The target is a DUF3310 domain-containing protein from Pseudomonadota, or possibly one domain of it: MTDDYDPIERPRHYCHRGGIEPFEFIQSNGLGFAAGNVIKYIIRYEEKGGVVDLEKARWYLDRLIDEEISG

The starting binder is a nanobody of 126 residues: QVQLQESGGGLVQAGGSLRLSCAASGNTSSIDPMGWYRQAPGKERELVASINVFGETDYADSVKGRFTISRDNAKNTVYLQMNSLKPEDTAVYYCAALDVIISRFDGNLGGSYDYWGQGTQVTVSS

Computed backbone of the complex, before any changes:
Amino acid sequence: MTDDYDPIERPRHYCHRGGIEPFEFIQSNGLGFAAGNVIKYIIRYEEKGGVVDLEKARWYLDRLIDEEISG
Amino acid sequence: QVQLQESGGGLVQAGGSLRLSCAASGNTSSIDPMGWYRQAPGKERELVASINVFGETDYADSVKGRFTISRDNAKNTVYLQMNSLKPEDTAVYYCAALDVIISRFDGNLGGSYDYWGQGTQVTVSS
Repeated sequence: MTDDYDPIERPRHYCHRGGIEPFEFIQSNGLGFAAGNVIKYIIRYEEKGGVVDLEKARWYLDRLIDEEISG
Repeated sequence: QVQLQESGGGLVQAGGSLRLSCAASGNTSSIDPMGWYRQAPGKERELVASINVFGETDYADSVKGRFTISRDNAKNTVYLQMNSLKPEDTAVYYCAALDVIISRFDGNLGGSYDYWGQGTQVTVSS
């Protein structure tokens, strides 16, 4: 069980955007761990981590980019 | 692809301390997080502590305040400092790591880490 990876614990600010809950979107599209975290931090940064969350999203995105280049 | 090597286990008296190390080698660029699980005889494997590349940590309630996880980015090594050990901490301790490229985004599944060490025995005598 990976409780620390649940970006869709229904934080109030995610629900108040009026869109689909992030975990539901990520899971329904079968996104992998890296792509899911990109989406988690992109949705979250304005309400919580600011630049730090953008840097986290970038880290996961860079892993996906590196995989595509090598692949 | 990725190998995890634990060290530092052993026999210690209650109240004592141990420090576990886990060195990762191979293609480690997409590994995150890393952590420690433990399994006592007849019990399910449980998360003890995890740390990600951003320095964020998580701990099982049973070890909070006694155990500290840390990492050395230059060595691709994580450490578990275990203080105030109790007989209940007796278990095989496994280092584990998740590969962000191959793993699913499913925080509801236990034991989803992709790479595991062989385990190191920690025995705490009363």

Numbering runs sequentially along each chain and follows no antibody scheme. All structures and binding effects described here come from computation, and none has been measured.

The site is mostly helical. At one end, target K56, W59 and Y60 meet the binder's CDR2, where F54 lies against all three, V53 touches W59 and E56 forms a salt bridge with K56. D32 of CDR1 also rests on W59.

CDR3 covers the remainder. Its V100 sits among target F33, A34, W59, Y60 and R63, while I101 lies along R63, L64 and E67. Binder L98 and S103 touch target F33, and F105 reaches F23, I26, F33, G36 and N37. Main-chain hydrogen bonds join binder V100, S103 and F105 to target A34, F33 and L31, respectively. Each mutant is compared with the parent sequence, meaning the best design up to that point.

The mutant D32->F + V53->P + N108->P ranks level with the starting design. F32 and P53 lie against target W59 as their predecessors did, and CDR3 position 108 only grazes the target in either form. The broad indole ring seems to accept varied neighbours, and the parent sequence is kept.

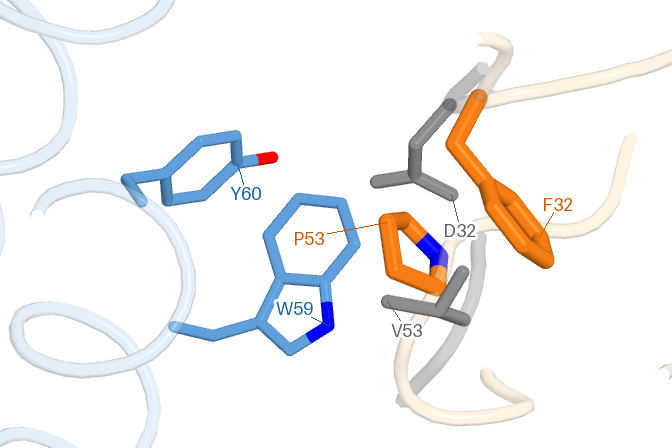
D32->F and V53->P beside target W59 and Y60, with old side chains in gray, new ones in orange and target residues in blue. Only one of the repeated predictions is pictured each time, with dashes for its possible hydrogen bonds; only those that persist from model to model count as bonds in the text.

With S30->R, predicted affinity rises. The CDR1 serine only brushed target R63, whereas the long, positively charged arginine reaches E67 and forms a salt bridge. That charge pair probably accounts for the gain, even though binder V100 loses touch with target Y60. R30 enters the parent sequence.

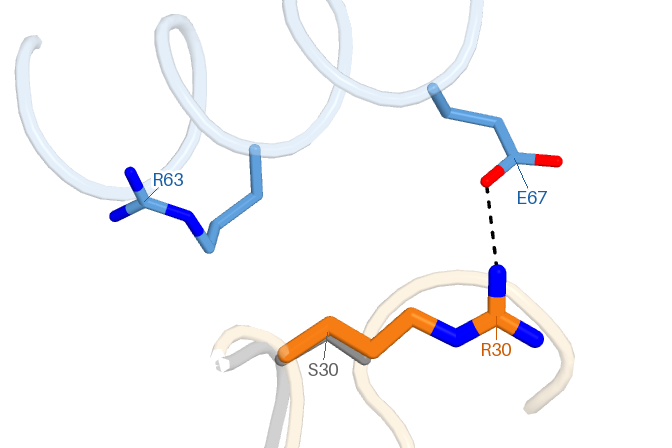
S30->R with target R63 and E67.

I101->N + D106->T, both in CDR3, is predicted to destabilize the complex severely. Asparagine gives up the isoleucine's packing along target R63, L64 and E67 for a hydrogen bond to the R63 backbone, while position 106 stays peripheral. Binder V100 leaves target W59, and CDR1 gains contacts with R63, Y60 and F33. Lost nonpolar packing is a plausible cause, though the two substitutions are not separated. Neither is kept.

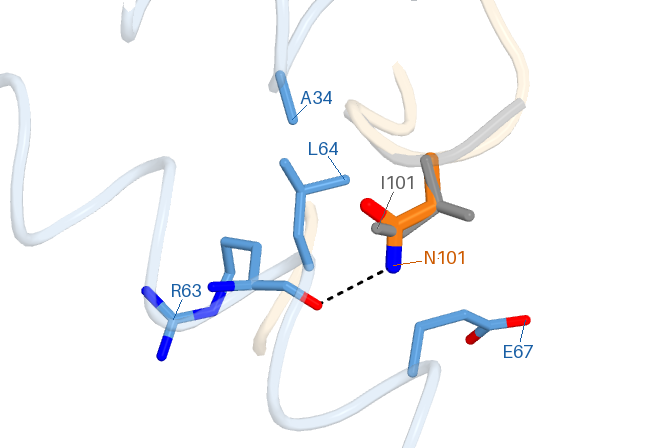
I101->N with target A34, R63, L64 and E67.

The CDR3 mutant L98->V + V100->F ranks worse. The shorter V98 no longer reaches target F33. F100 keeps the main-chain bond to A34 and contacts with F33, W59 and R63, but binder I101 comes away from R63 and L64, and D32 stops packing on W59. New contacts with target Y41, Y60 and F33 do not compensate. The ring may crowd its neighbours, or the leucine may be missed, and the pair is dropped.

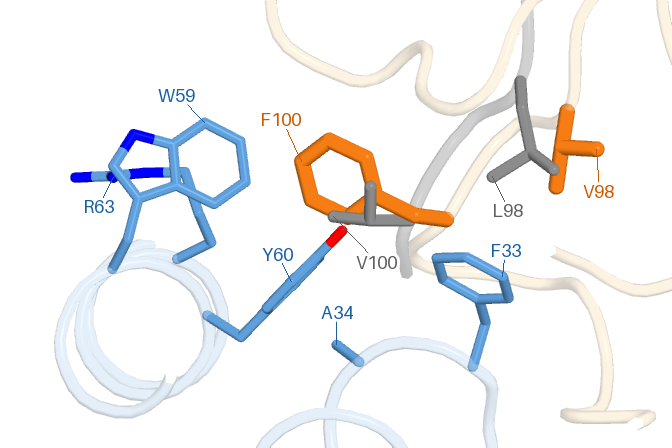
V100->F and L98->V with target F33, A34, W59, Y60 and R63.

Predicted affinity falls steeply with I101->S alone, and the binder can no longer be placed reliably. A small hydroxyl side chain presumably cannot cover target L64 and the aliphatic stems of R63 and E67 as isoleucine does. This fits the asparagine result, and I101 stays.

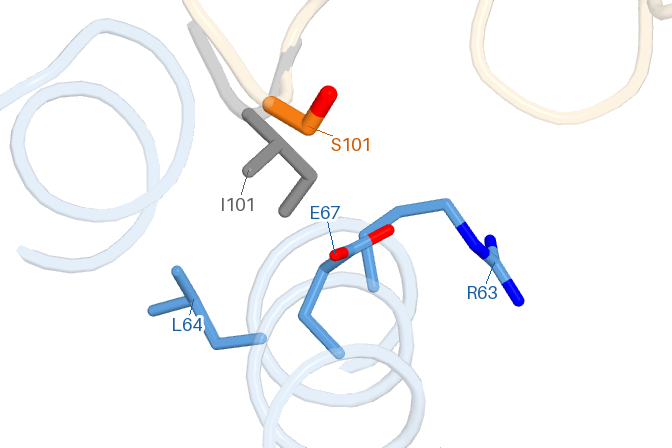
I101->S with target R63, L64 and E67.

S29->V + F54->R + D106->T ranks far worse and yields no dependable model of the complex. Binder S29 and D106 were at the fringe, but F54 lay against target K56, W59 and Y60. An arginine there would remove an aromatic ring and bring positive charge near K56, which makes it the likeliest culprit, although unproven. All three are discarded.

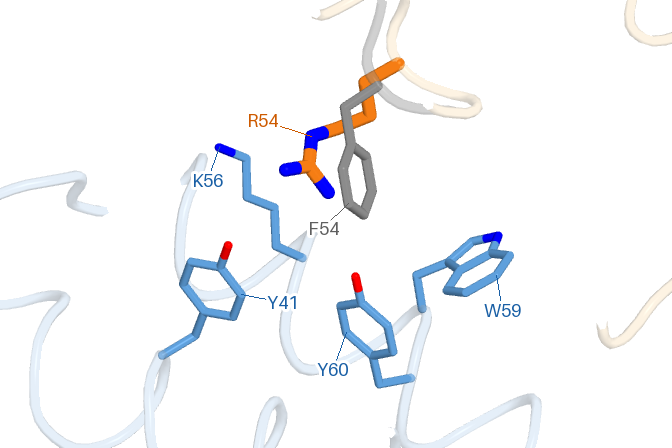
F54->R, laid onto the parent sequence's pose, with target Y41, K56, W59 and Y60.

F105->V + G107->P is predicted to stabilize the complex. Valine keeps the contacts with target F23, I26 and F33 while giving up G36 and N37. Proline rests against F23, which glycine hardly reached. Binder L109 now meets F23 and K40, and V100 regains Y60. A smaller side chain and a stiffer backbone may together seat CDR3 more closely on this hydrophobic patch. Both substitutions are carried forward.

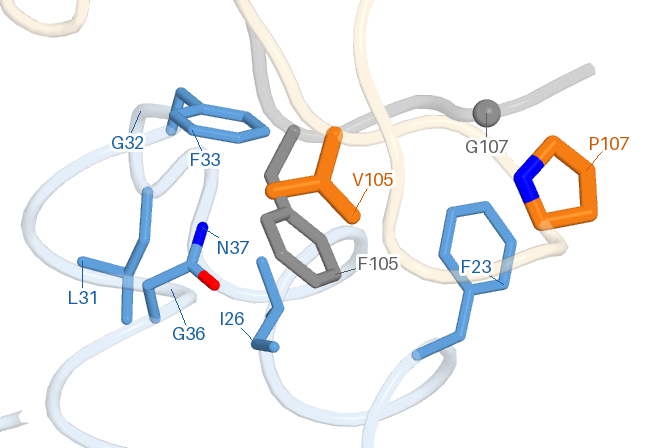
F105->V and G107->P with target F23, I26, F33, G36 and N37.

I31->L leaves predicted affinity essentially unchanged. This CDR1 isoleucine only skims target W59, and leucine makes no persistent contact, so little is at stake. The parent sequence keeps I31.

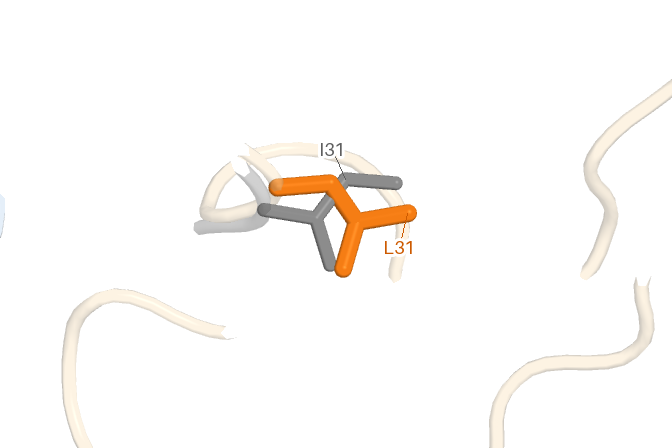
I31->L, with no target residue near enough to be drawn.

For F54->V + V100->A + R104->K, predicted affinity drops sharply, and the binding mode becomes uncertain. Binder F54 and V100 both lay against target W59 and Y60, so shrinking them probably strips nonpolar cover from the aromatic pair. R104 in CDR3 had only glancing contacts with G30, L31 and F33. The loss cannot be divided among the three, and none is retained.

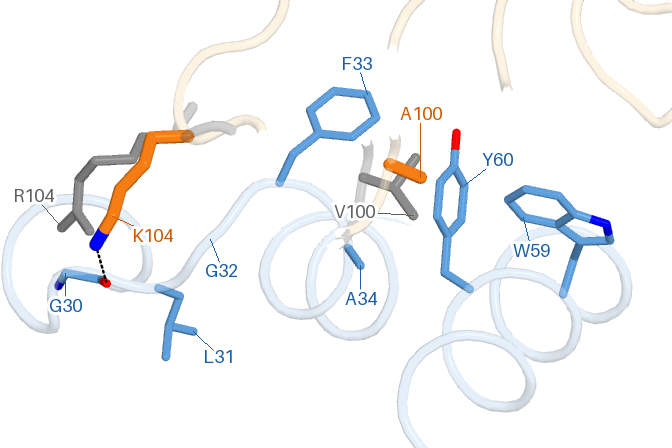
V100->A and R104->K with target G30, L31, F33, A34, W59 and Y60.

The mutant T28->I + P33->A + L109->M ranks better. The two CDR1 positions have no steady target contact before or after. In CDR3, the flexible methionine keeps the leucine's contacts with target F23 and K40 and adds P22 and I26. Binder D32 also settles against Y60. Wider hydrophobic coverage by M109 is the most visible explanation, but an indirect effect of reshaping CDR1 is possible. All three join the parent sequence.

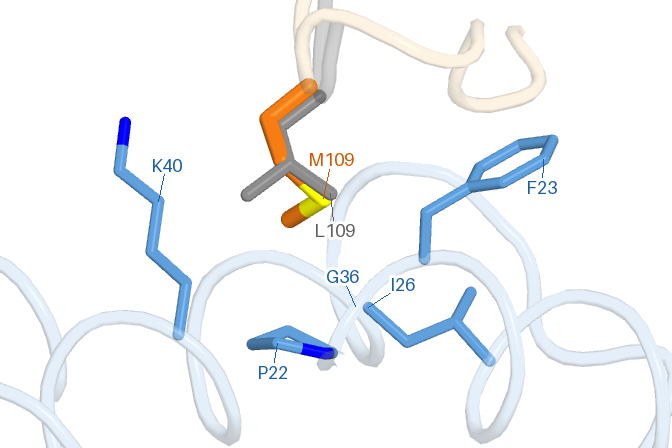
L109->M with target P22, F23, I26, G36 and K40.

D32->N + I101->A + V105->F ranks far below the parent sequence. N32 preserves the aspartate's packing on target W59 and Y60 and its hydrogen bond to Y60. A101 retains E67 but loses L64, and the restored F105 trades target F33 for G36 and N37. Binder M109 slips off P22 and F23, and V100 loses its main-chain bond to A34. Too little bulk at 101 and too much at 105 could both unseat CDR3, and the mutant is set aside.

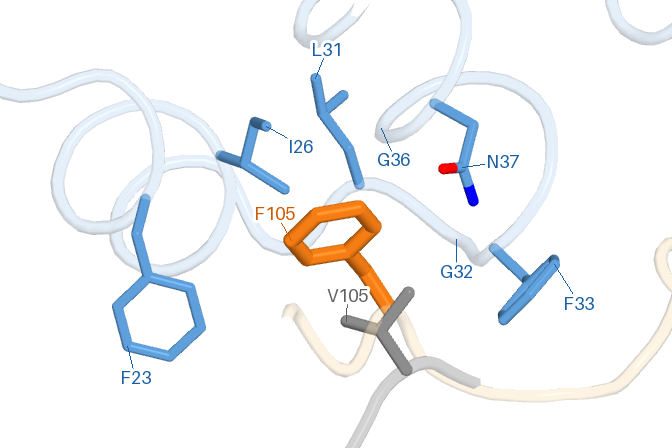
V105->F with target F23, I26, F33, G36 and N37.

A large predicted destabilization follows F54->L + R104->V + G110->A. Leucine at 54 keeps target K56 but misses W59 and Y60. In CDR3, V104 loses a faint contact with target F33, A110 grazes it as glycine did, and M109 leaves P22. The missing aromatic contacts are the clearest suspect, and the parent sequence stands.

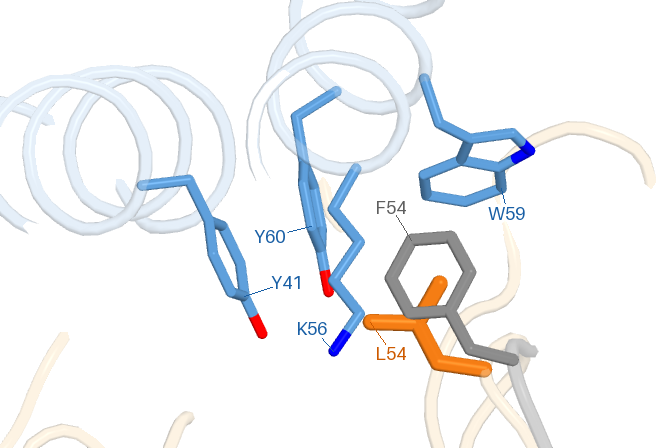
F54->L with target Y41, K56, W59 and Y60.

I31->L, now in the updated parent sequence, again ranks about the same. Both isomers just brush target W59, and neighbouring binder D32 loses its packing on that ring at no evident cost. The substitution is not adopted.

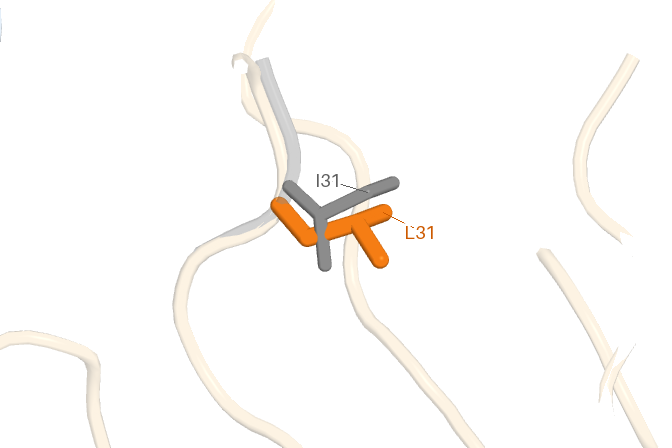
I31->L, with no target residue within drawing range.

Predicted affinity holds roughly steady with I102->L + D114->S. Neither CDR3 position engages the target in either form. Binder M109 loses P22, which suggests that this contact matters little by itself. The parent sequence is unchanged.

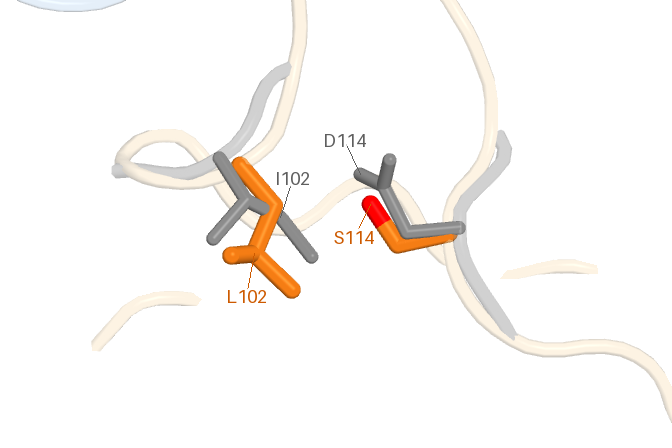
I102->L and D114->S, with the old binder laid onto the new pose and no target residue close enough to be drawn.

L98->T + D106->E lowers predicted affinity. Threonine still touches target F33, as binder D32 now does too, and position 106 remains at the edge of F23. The contacts do not explain the decline, though a smaller, more polar residue at 98 may suit the phenyl ring less well. Both substitutions are dropped.

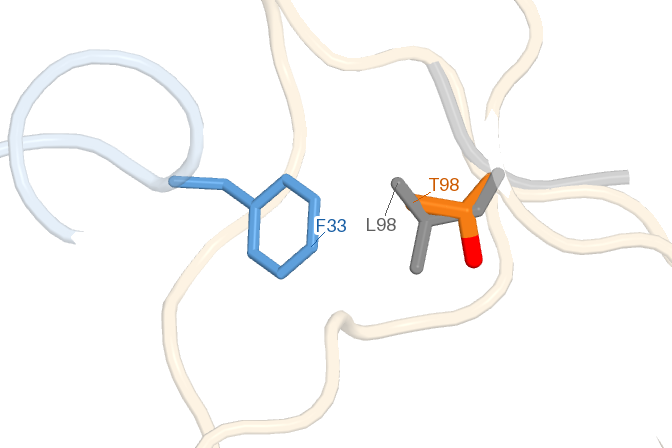
L98->T with target F33.

The mutant F54->H + E56->S + L98->R ranks much worse, with no trustworthy placement on the target. It puts a smaller, polar ring where F54 met target W59 and Y60, removes the acid that paired with K56, and introduces a charge where L98 met target F33. Any of these could contribute, and none is kept.

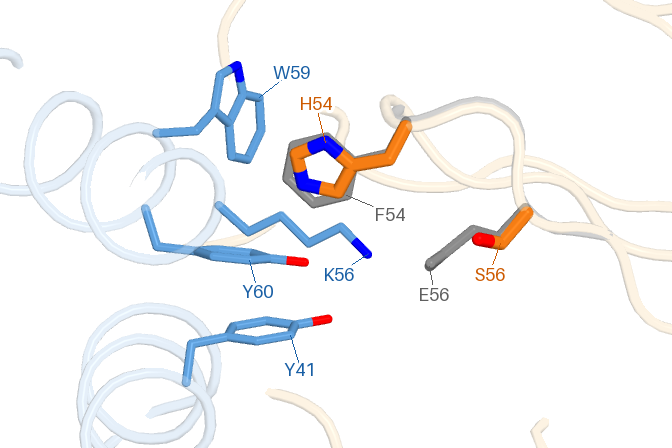
F54->H and E56->S, laid onto the parent sequence's pose, with target Y41, K56, W59 and Y60.

With F54->L + R104->Y + P107->V, predicted affinity falls a long way. Once more, L54 reaches only target K56. Y104 skims G32 and F33, and V107 keeps the proline's contact with F23. Binder D32 gains target F33, while M109 loses P22. Suspicion again rests on position 54, and the mutant is not carried forward.

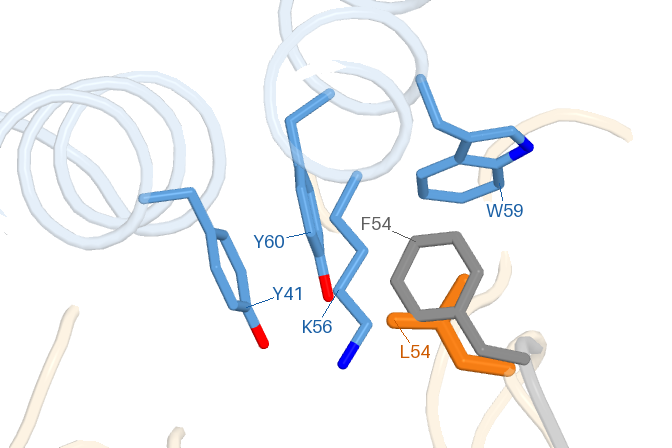
F54->L with target Y41, K56, W59 and Y60.

F54->L by itself is predicted to destabilize the complex strongly. Contact with target K56 survives, while W59 and Y60 are lost. This substitution is therefore enough to account for a large decline in both combinations that contained it. Hydrophobicity alone appears insufficient here, probably because leucine lacks the reach and flat face of a phenyl ring. F54 remains.

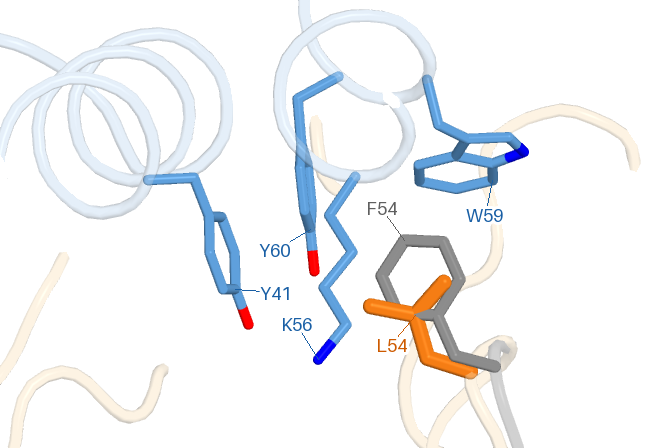
F54->L alone, with target Y41, K56, W59 and Y60.

The best design carries T28->I + S30->R + P33->A + F105->V + G107->P + L109->M. It ranks far better than the starting nanobody, and its interface is predicted with confidence. Its sequence is: QVQLQESGGGLVQAGGSLRLSCAASGNISRIDAMGWYRQAPGKERELVASINVFGETDYADSVKGRFTISRDNAKNTVYLQMNSLKPEDTAVYYCAALDVIISRVDPNMGGSYDYWGQGTQVTVSS

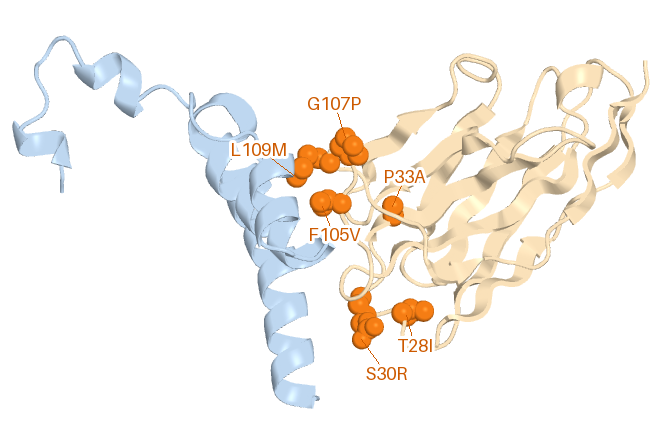
The whole final complex, with the target in pale blue, the binder in pale orange and side chains that differ from the start as orange spheres.

Against this target, the predictions favor phenylalanine at binder position 54, spanning target K56, W59 and Y60, and isoleucine at 101, covering L64 and the stem of E67. Single substitutions show that both positions are sensitive. Arginine at 30 adds a favorable salt bridge with target E67, and every improved design retains the one between binder E56 and target K56.

Around target F33 and A34, the predictions favor moderate-sized aliphatic residues, L98 and V100, with the main-chain bonds from binder positions 100 and 103 intact. On the patch formed by target P22, F23, I26 and K40, they favor binder V105, P107 and M109. The evidence for these five side chains comes only from combined substitutions.

The changes to avoid are a small or polar residue at 101 and leucine at 54, where mutants containing valine, histidine or arginine also rank far worse. Resizing V100, or making L98 smaller or polar, appears risky as well. Conservative changes at binder positions 31 and 102, which lie at or beyond the edge of the interface, make little predicted difference.